# A nanobody against a cytosolic protein from Tumebacillus

A lone arginine stood out in the surface patch considered here, the only basic side chain among several aspartates, glutamates and hydrophobic residues. This largely helical patch belonged to the target, a cytosolic protein from Tumebacillus, and the binder was a 122-residue nanobody.

Target sequence: MPRHIYNESYEECRSRFVTLVTDYCQYDLVVNYTSHFYGKALILHVQTKRFGVFDIHEVRDLQLLCDKLGIANLEDAQIVSDYLEDVMPTVYKTHEI

Starting nanobody: QVQLQESGGGLVQAGGSLRLSCAVSGSSISSYVMGWYRQAPGKQREFVASIRNNGFPNYRDSVKGRFTISRDNAKNTVYLQMNSLKPEDTAVYYCNARRIPRGRLVRIIRYWGQGTQVTVSS

In silico complex, binder last:
Amino acid sequence: MPRHIYNESYEECRSRFVTLVTDYCQYDLVVNYTSHFYGKALILHVQTKRFGVFDIHEVRDLQLLCDKLGIANLEDAQIVSDYLEDVMPTVYKTHEI
Amino acid sequence: QVQLQESGGGLVQAGGSLRLSCAVSGSSISSYVMGWYRQAPGKQREFVASIRNNGFPNYRDSVKGRFTISRDNAKNTVYLQMNSLKPEDTAVYYCNARRIPRGRLVRIIRYWGQGTQVTVSS
Repeated sequence: MPRHIYNESYEECRSRFVTLVTDYCQYDLVVNYTSHFYGKALILHVQTKRFGVFDIHEVRDLQLLCDKLGIANLEDAQIVSDYLEDVMPTVYKTHEI
Repeated sequence: QVQLQESGGGLVQAGGSLRLSCAVSGSSISSYVMGWYRQAPGKQREFVASIRNNGFPNYRDSVKGRFTISRDNAKNTVYLQMNSLKPEDTAVYYCNARRIPRGRLVRIIRYWGQGTQVTVSS
């Protein structure tokens, strides 16, 4: 018996566009507030064309940010992390049941 | 004007401990992410540790488990407890404060202390 693992849905959601400028470079980030990842946000780094799905704990992890988003160094990762922590969704807003 | 003054550096044997302090004047640290950086002669300044205004810390991997950053907002002071010191920890240690303005365009504003020398002998 075949199994169906495909799913398709449509969502209207907000995206946040931000430019962070450090001593080393410029970071254009997109934060997409989707319900598909249970309180995690989709974050894209325009310059590197890298993205990941992050929760509040993951955006605090500087090495993870460097690895997933291609942040140039730990100093810049700290700046990006400080910003992202303030704009991450809360778990309670993404779980309406 | 925000000013940062480090203290607590010195000469210590390998395996020993030091506690660095950074006293801040001109503004409350409650609005800042506070951090410690270090620079050895001939090397680039490197991140050591940071602590958010909510108390959440981050560490360079090489110091994780040995160093502890803390803040005392009432005393407007940040600390770095350095345990199990190694000769490679020898550097000038700098306190740093930064605030990230809100908005679509974000400019990072930072303040630096003058540094305190830490020397770890074999």

Structures and binding changes alike came from a computational model that judged predicted interfaces, and nothing was measured. Residues were numbered sequentially along each chain, without an antibody numbering scheme. A script chose the mutations, all in the binder, and each variant was compared with the best design so far, the incumbent. The starting nanobody could not be placed reliably on the target, so its contacts were unknown.

## F56→Y, R98→Q and I108→V

This variant added a hydroxyl in CDR2, while removing a charge and a methyl group from CDR3. Its predicted interaction with the target suffered. The pose remained uncertain, leaving no contacts to explain the loss, and the starting design stayed the incumbent.

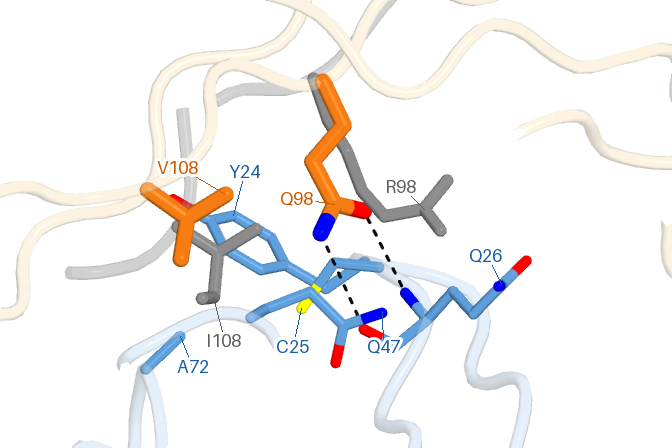
R98→Q and I108→V near target Y24, C25 and Q26, with the old binder laid onto the new pose, old side chains gray, new ones orange and target residues blue. In every panel, a dashed line is a polar contact in that particular model; the text follows the consensus of the predictions, so the two can differ.

## S31→Y, R98→Q and I108→V

The same CDR3 pair was combined with a large aromatic residue in CDR1. Compared with the incumbent, the combination was predicted to reduce affinity. It also lacked a dependable pose, so the shared pair could not be singled out as the cause.

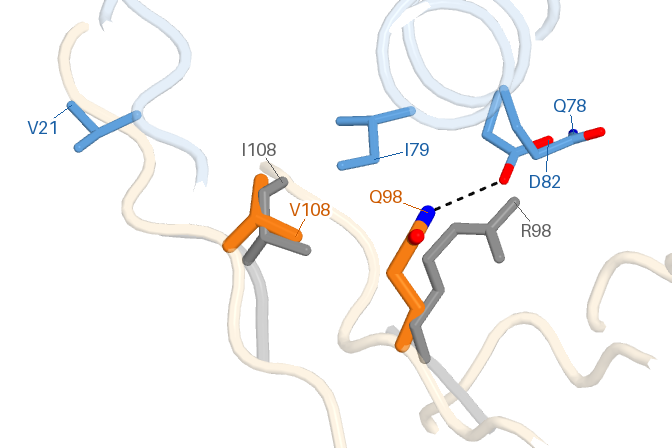
R98→Q and I108→V with target V21, Q78, I79 and D82.

## R52→V and I108→M

A CDR2 arginine became a small hydrophobic residue, and a branched CDR3 side chain became a flexible one. The computed verdict was detrimental. No trustworthy interface emerged to show why.

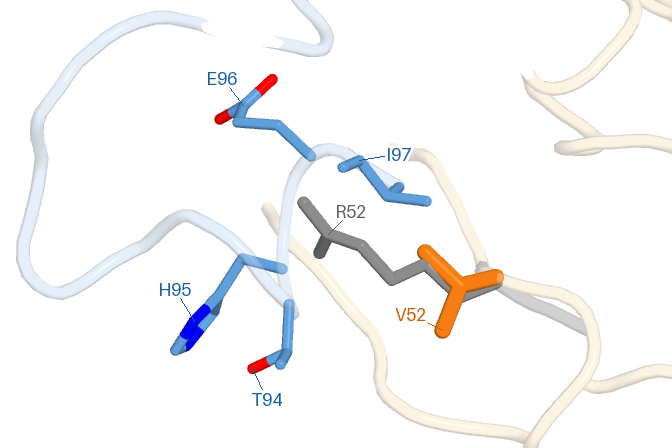
R52→V near target T94, H95, E96 and I97, with the old binder laid onto the new pose.

## S31→Y, V33→T and F56→Y

These mutations put a ring at CDR1 position 31 and new hydroxyls at CDR1 position 33 and CDR2 position 56. Modelled binding deteriorated relative to the incumbent. Hydroxyls generally need well-placed partners, but the uncertain pose could not show whether these had any.

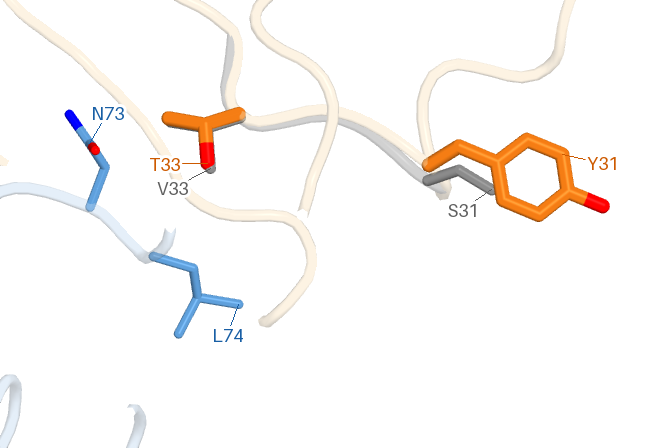
V33→T and S31→Y near target N73 and L74, with the old binder laid onto the new pose.

## R52→K and L105→I

Two conservative exchanges preserved a positive charge in CDR2 and hydrophobicity in CDR3. The predicted interaction suffered, and the binder's placement stayed unresolved.

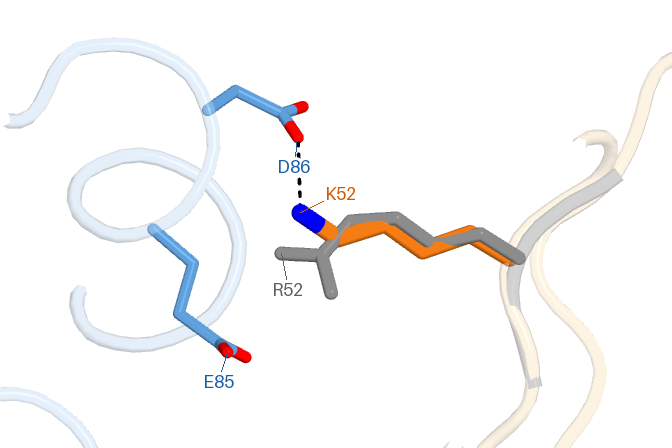
R52→K near target E85 and D86, with the old binder laid onto the new pose.

## V106→S and R110→L

CDR3 became more polar at one position and lost a charge at another. Against the incumbent, these mutations were expected to lower affinity. No reliable contacts were available to apportion the loss.

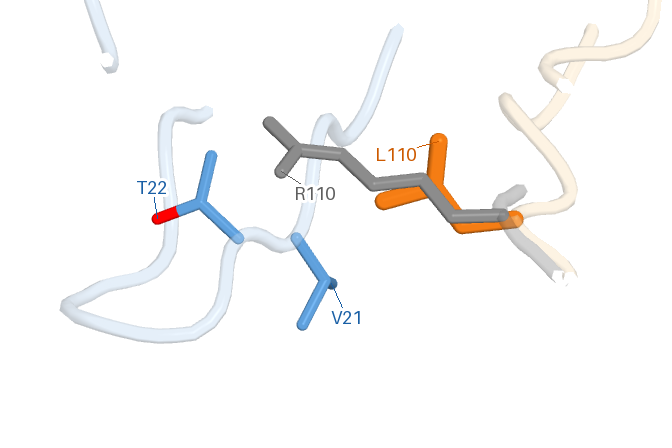
R110→L near target V21 and T22, with the old binder laid onto the new pose.

## N58→L and G103→L

Leucine replaced both a polar amide in CDR2 and a flexible glycine in CDR3. The model judged the variant detrimental, and the added hydrophobic surface brought no settled pose.

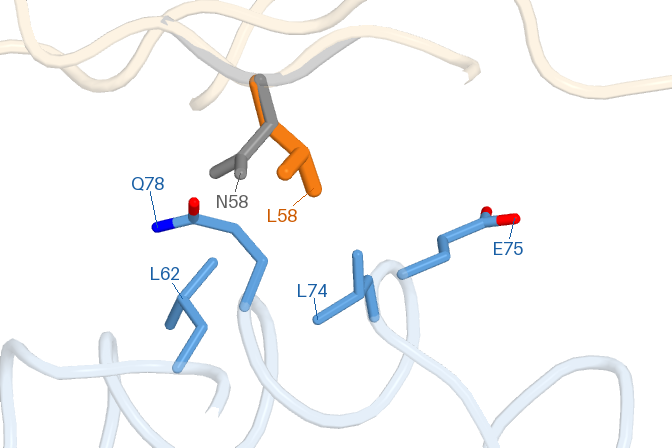
N58→L near target L62, L74, E75 and Q78, with the old binder laid onto the new pose.

## R52→I, N54→R and L105→V

An arginine effectively moved two places along CDR2, while a CDR3 side chain shortened. Predicted binding fell below the incumbent's. Whether the relocated charge found a partner could not be established.

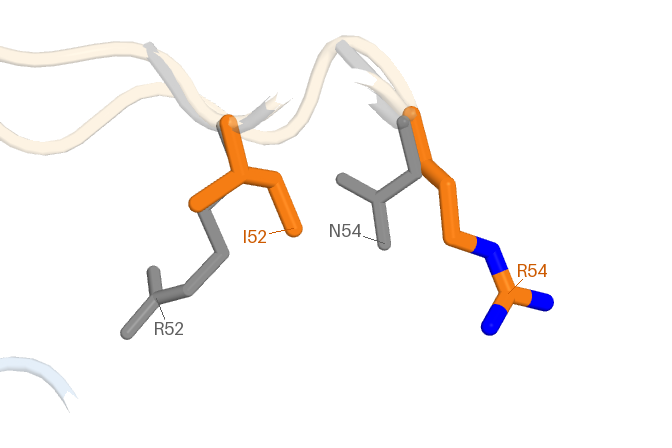
R52→I and N54→R, with the old binder laid onto the new pose and no target residue close enough to draw.

## R52→L and F56→K

Here the positive charge of CDR2 moved to position 56, displacing an aromatic ring. The computed interaction with the target weakened, again with too uncertain a pose to suggest a reason.

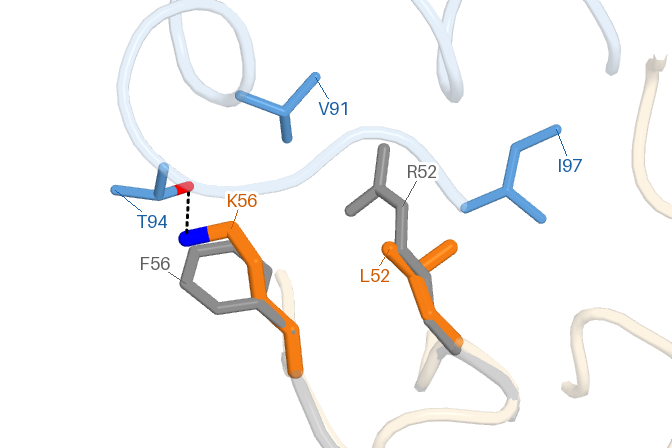
R52→L and F56→K near target V91, T94 and I97, with the old binder laid onto the new pose.

## N54→L, R102→E and G103→D

A leucine entered CDR2, and two adjacent acids entered CDR3. Relative to the incumbent, affinity was predicted to drop. Repulsion from an acidic target surface was conceivable, but no credible pose supported that inference.

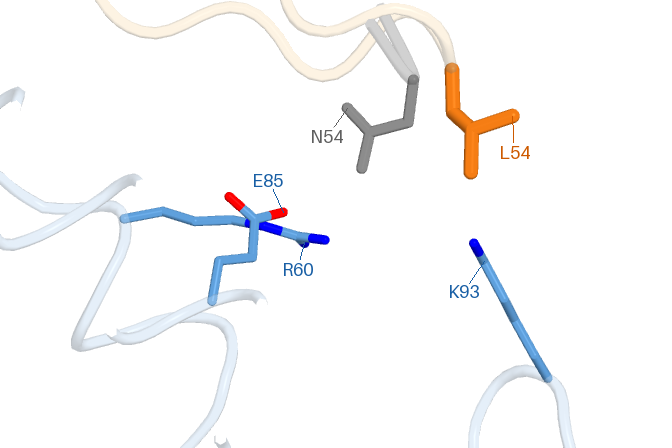
N54→L with target R60, E85 and K93.

## G103→P, V106→D and I108→V

CDR3 received a backbone-restricting proline, an acid and a smaller hydrophobic residue. The computed assessment was unfavorable, and the variant's contacts remained undefined.

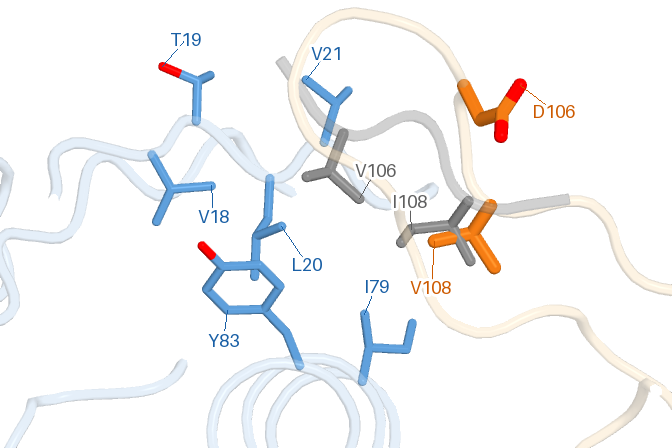
I108→V and V106→D with target V18, T19, L20, V21, I79 and Y83.

## F56→L and R98→A

This variant removed an aromatic ring from CDR2 and cut a CDR3 arginine back to a methyl group. Modelled binding declined, with no dependable interface to account for it.

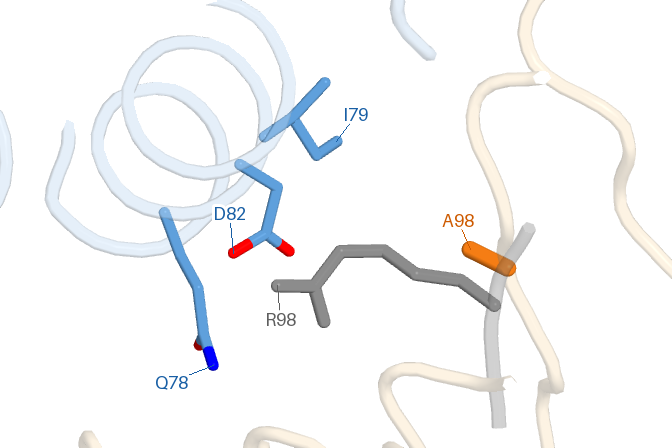
R98→A with target Q78, I79 and D82.

## G103→D and L105→I

An aspartate replaced the CDR3 glycine, and a nearby leucine became its isomer. The predicted interaction suffered, and the pose stayed in doubt. The starting design was still the incumbent.

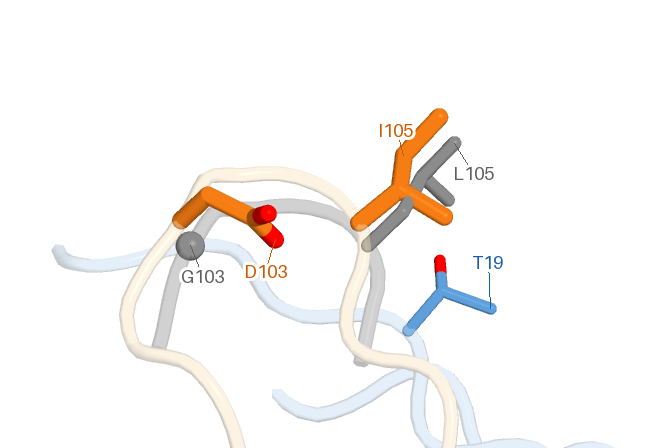
L105→I and G103→D with target T19.

## V33→T, N54→R and R98→Q

A hydroxyl entered CDR1, CDR2 gained an arginine, and a CDR3 arginine became a neutral amide. None of the old residues had an established contact. Compared with the incumbent, the combination was predicted to enhance affinity greatly, and all three mutations were carried forward.

The binder now had a well-defined pose. T33 rested against target Q78 and hydrogen-bonded to target D82, which also accepted a hydrogen bond from Q98. R54 made no persistent contact. Threonine keeps the branched shape of valine while adding a donor, so the paired bonds to one helical carboxylate plausibly helped fix the orientation. However, each mutation had already appeared in a losing variant with other companions, and the credit belonged to the combination.

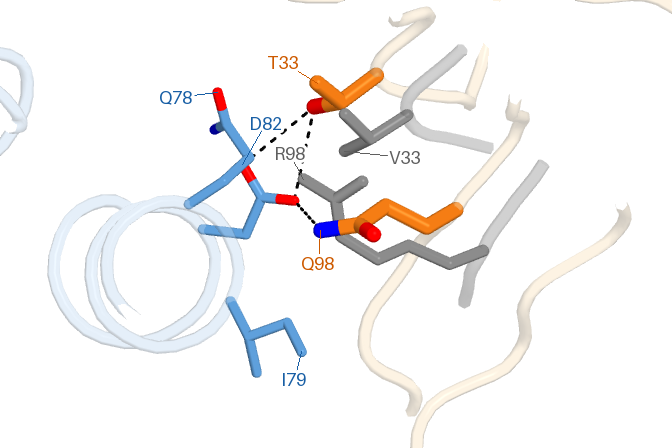
R98→Q and V33→T with target Q78, I79 and D82.

## T33→I and R52→Y

In the new incumbent, CDR1 residue T33 touched target Q78 and bonded to D82. R52, in CDR2, formed salt bridges with target D82 and E85, hydrogen-bonded to S81, and lay against the like-charged R60. The computed verdict on replacing both was strongly detrimental, and the incumbent was kept.

The binder adopted a different pose, with I33 against target L74 and Y52 against C66 and I71, bonding to the backbone of the latter. Isoleucine cannot donate a side-chain hydrogen bond, and tyrosine cannot form a salt bridge. Losing two links to D82 at once may therefore have released the earlier arrangement.

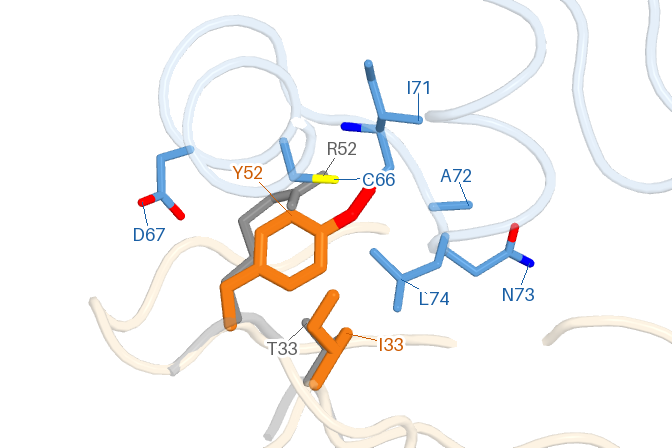
R52→Y and T33→I near target C66, I71 and L74, with the old binder laid onto the new pose.

## S50→G and R110→K

S50, in CDR2, had hydrogen-bonded to target Q78. R110, in CDR3, had formed salt bridges with target D23 and E75 while also resting against E75. With both replaced, predicted binding deteriorated, and neither mutation was retained.

G50 only grazed Q78, and K110 kept both salt bridges but lost the close packing. Binder R52 also exchanged its contacts with target R60 and S81 for additional ones with D82. The lost serine hydroxyl, the lost flat guanidinium group, or both could have explained the decline. Preserving the charge pairs was not enough.

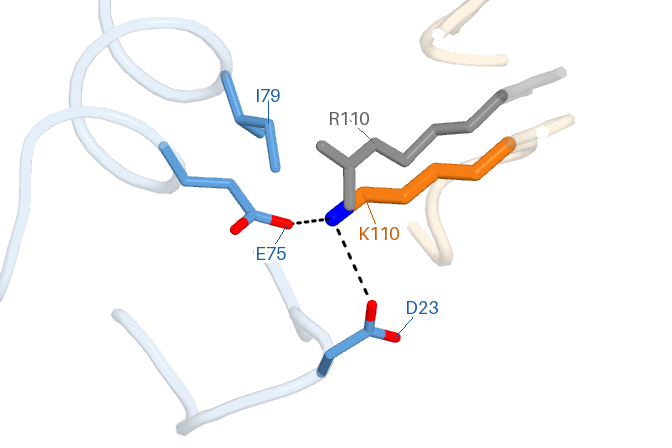
R110→K with target D23, E75 and I79.

## R52→Y and R104→K

Tyrosine again replaced the CDR2 arginine that bridged target D82 and E85. This time it accompanied a conservative change at CDR3 residue R104, which had no lasting target contact. The predicted interaction suffered severely, and the variant was set aside.

It could no longer be placed with confidence. Both variants containing Y52 had now lost the incumbent's pose, suggesting that a bulky ring fitted this polar spot poorly, although neither tested it alone.

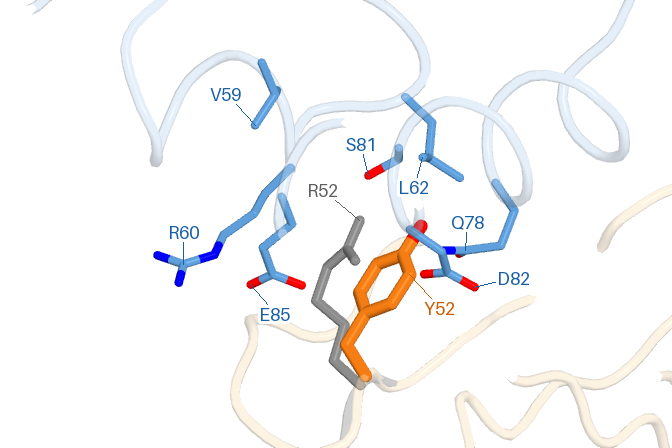
R52→Y near target R60, S81, D82 and E85, with the variant laid onto the incumbent's pose.

## R52→N and F56→Y

Both mutations lay in CDR2, where R52 engaged target S81, D82 and E85, and both old side chains leaned on target R60. Compared with the incumbent, the pair was predicted to enhance affinity, and it was carried forward.

N52 gave up the salt bridges for a hydrogen bond to E85, while Y56 preserved the contact with R60. In this design, binder R54 formed a salt bridge with E85, though it too lay near R60. A compact amide may have eased the crowding of positive charges while still satisfying the glutamate. Aromatic rings also lie favorably against arginine, which plausibly suited Y56. The two contributions could not be separated, but arginine was evidently dispensable at position 52 in this background.

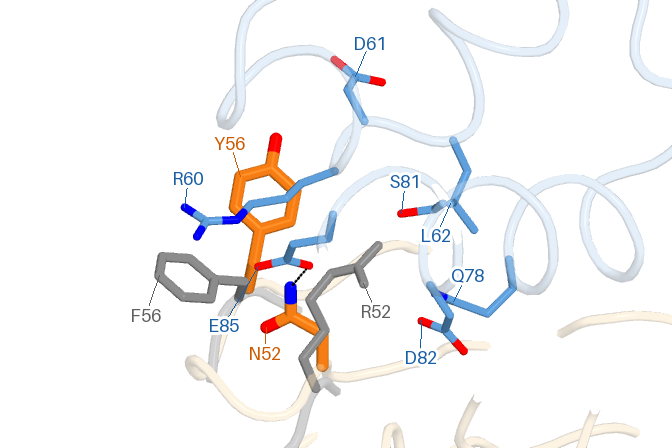
R52→N and F56→Y with target R60, D61, Q78, D82 and E85.

## R54→N, N58→I and I100→K

In CDR2, R54 paired with target E85 close to R60, while N58 hydrogen-bonded to the backbone of target R60 and L62 and rested against L62. In CDR3, I100 lay against target D82 and Y83. The model judged the triple replacement strongly detrimental, so the incumbent stood.

The pose changed: N54 had no stable partner, I58 met target C66 and G70, and K100 lay against L62. Removing a salt bridge, backbone hydrogen bonds and a hydrophobic contact together probably undid the fit. Backbone bonds demand precise geometry, and isoleucine has no polar group to supply them.

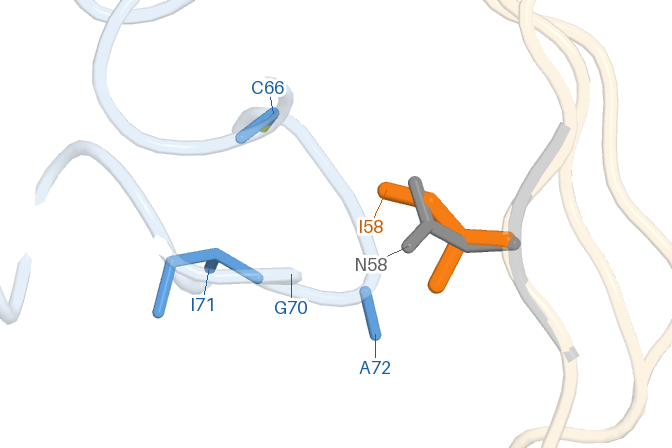
N58→I near target C66, G70, I71 and A72, with the old binder laid onto the new pose.

## The design and its site

The best design carried V33→T, R52→N, N54→R, F56→Y and R98→Q. It had a confidently modelled interface and was predicted to bind far better than the starting nanobody.

Final nanobody: QVQLQESGGGLVQAGGSLRLSCAVSGSSISSYTMGWYRQAPGKQREFVASINNRGYPNYRDSVKGRFTISRDNAKNTVYLQMNSLKPEDTAVYYCNAQRIPRGRLVRIIRYWGQGTQVTVSS

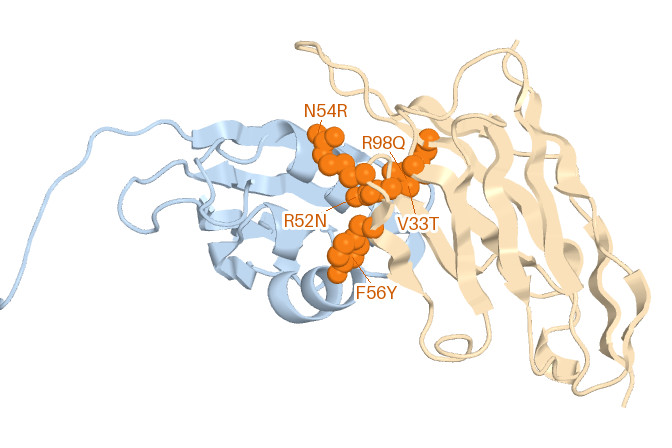
The whole final complex, with the target pale blue, the binder pale orange and side chains that differ from the start shown as orange spheres.

The predictions favored neutral hydrogen-bond donors along the target's helical face: binder T33 and Q98 for D82, S50 for Q78, and N52 for E85. An amide at binder position 58 suited the exposed backbone of target R60 and L62, and an aromatic residue at position 56 suited the R60 side chain. Positive charge was accommodated where carboxylates could receive it, with binder R54 at target E85, and R110 and framework R45 at target D23 and E75.

Nonpolar packing completed the modelled interface. Binder I100 met target D82 and Y83, and I108 met I79. From the framework, F47 covered target L62 and L74, while Y37 lay against E75. These framework residues were never varied, so their role rested on the structure alone.

The predictions disfavored variants with tyrosine at position 52, hydrophobic replacements for the donors at 33 and 58, lysine at 100, or glycine at 50 together with lysine at 110. Because mutations always came in groups, these cautions applied most firmly to the combinations tried. Overall, the predictions favored compact polar side chains matched to specific partners, supported by salt bridges and hydrophobic contacts.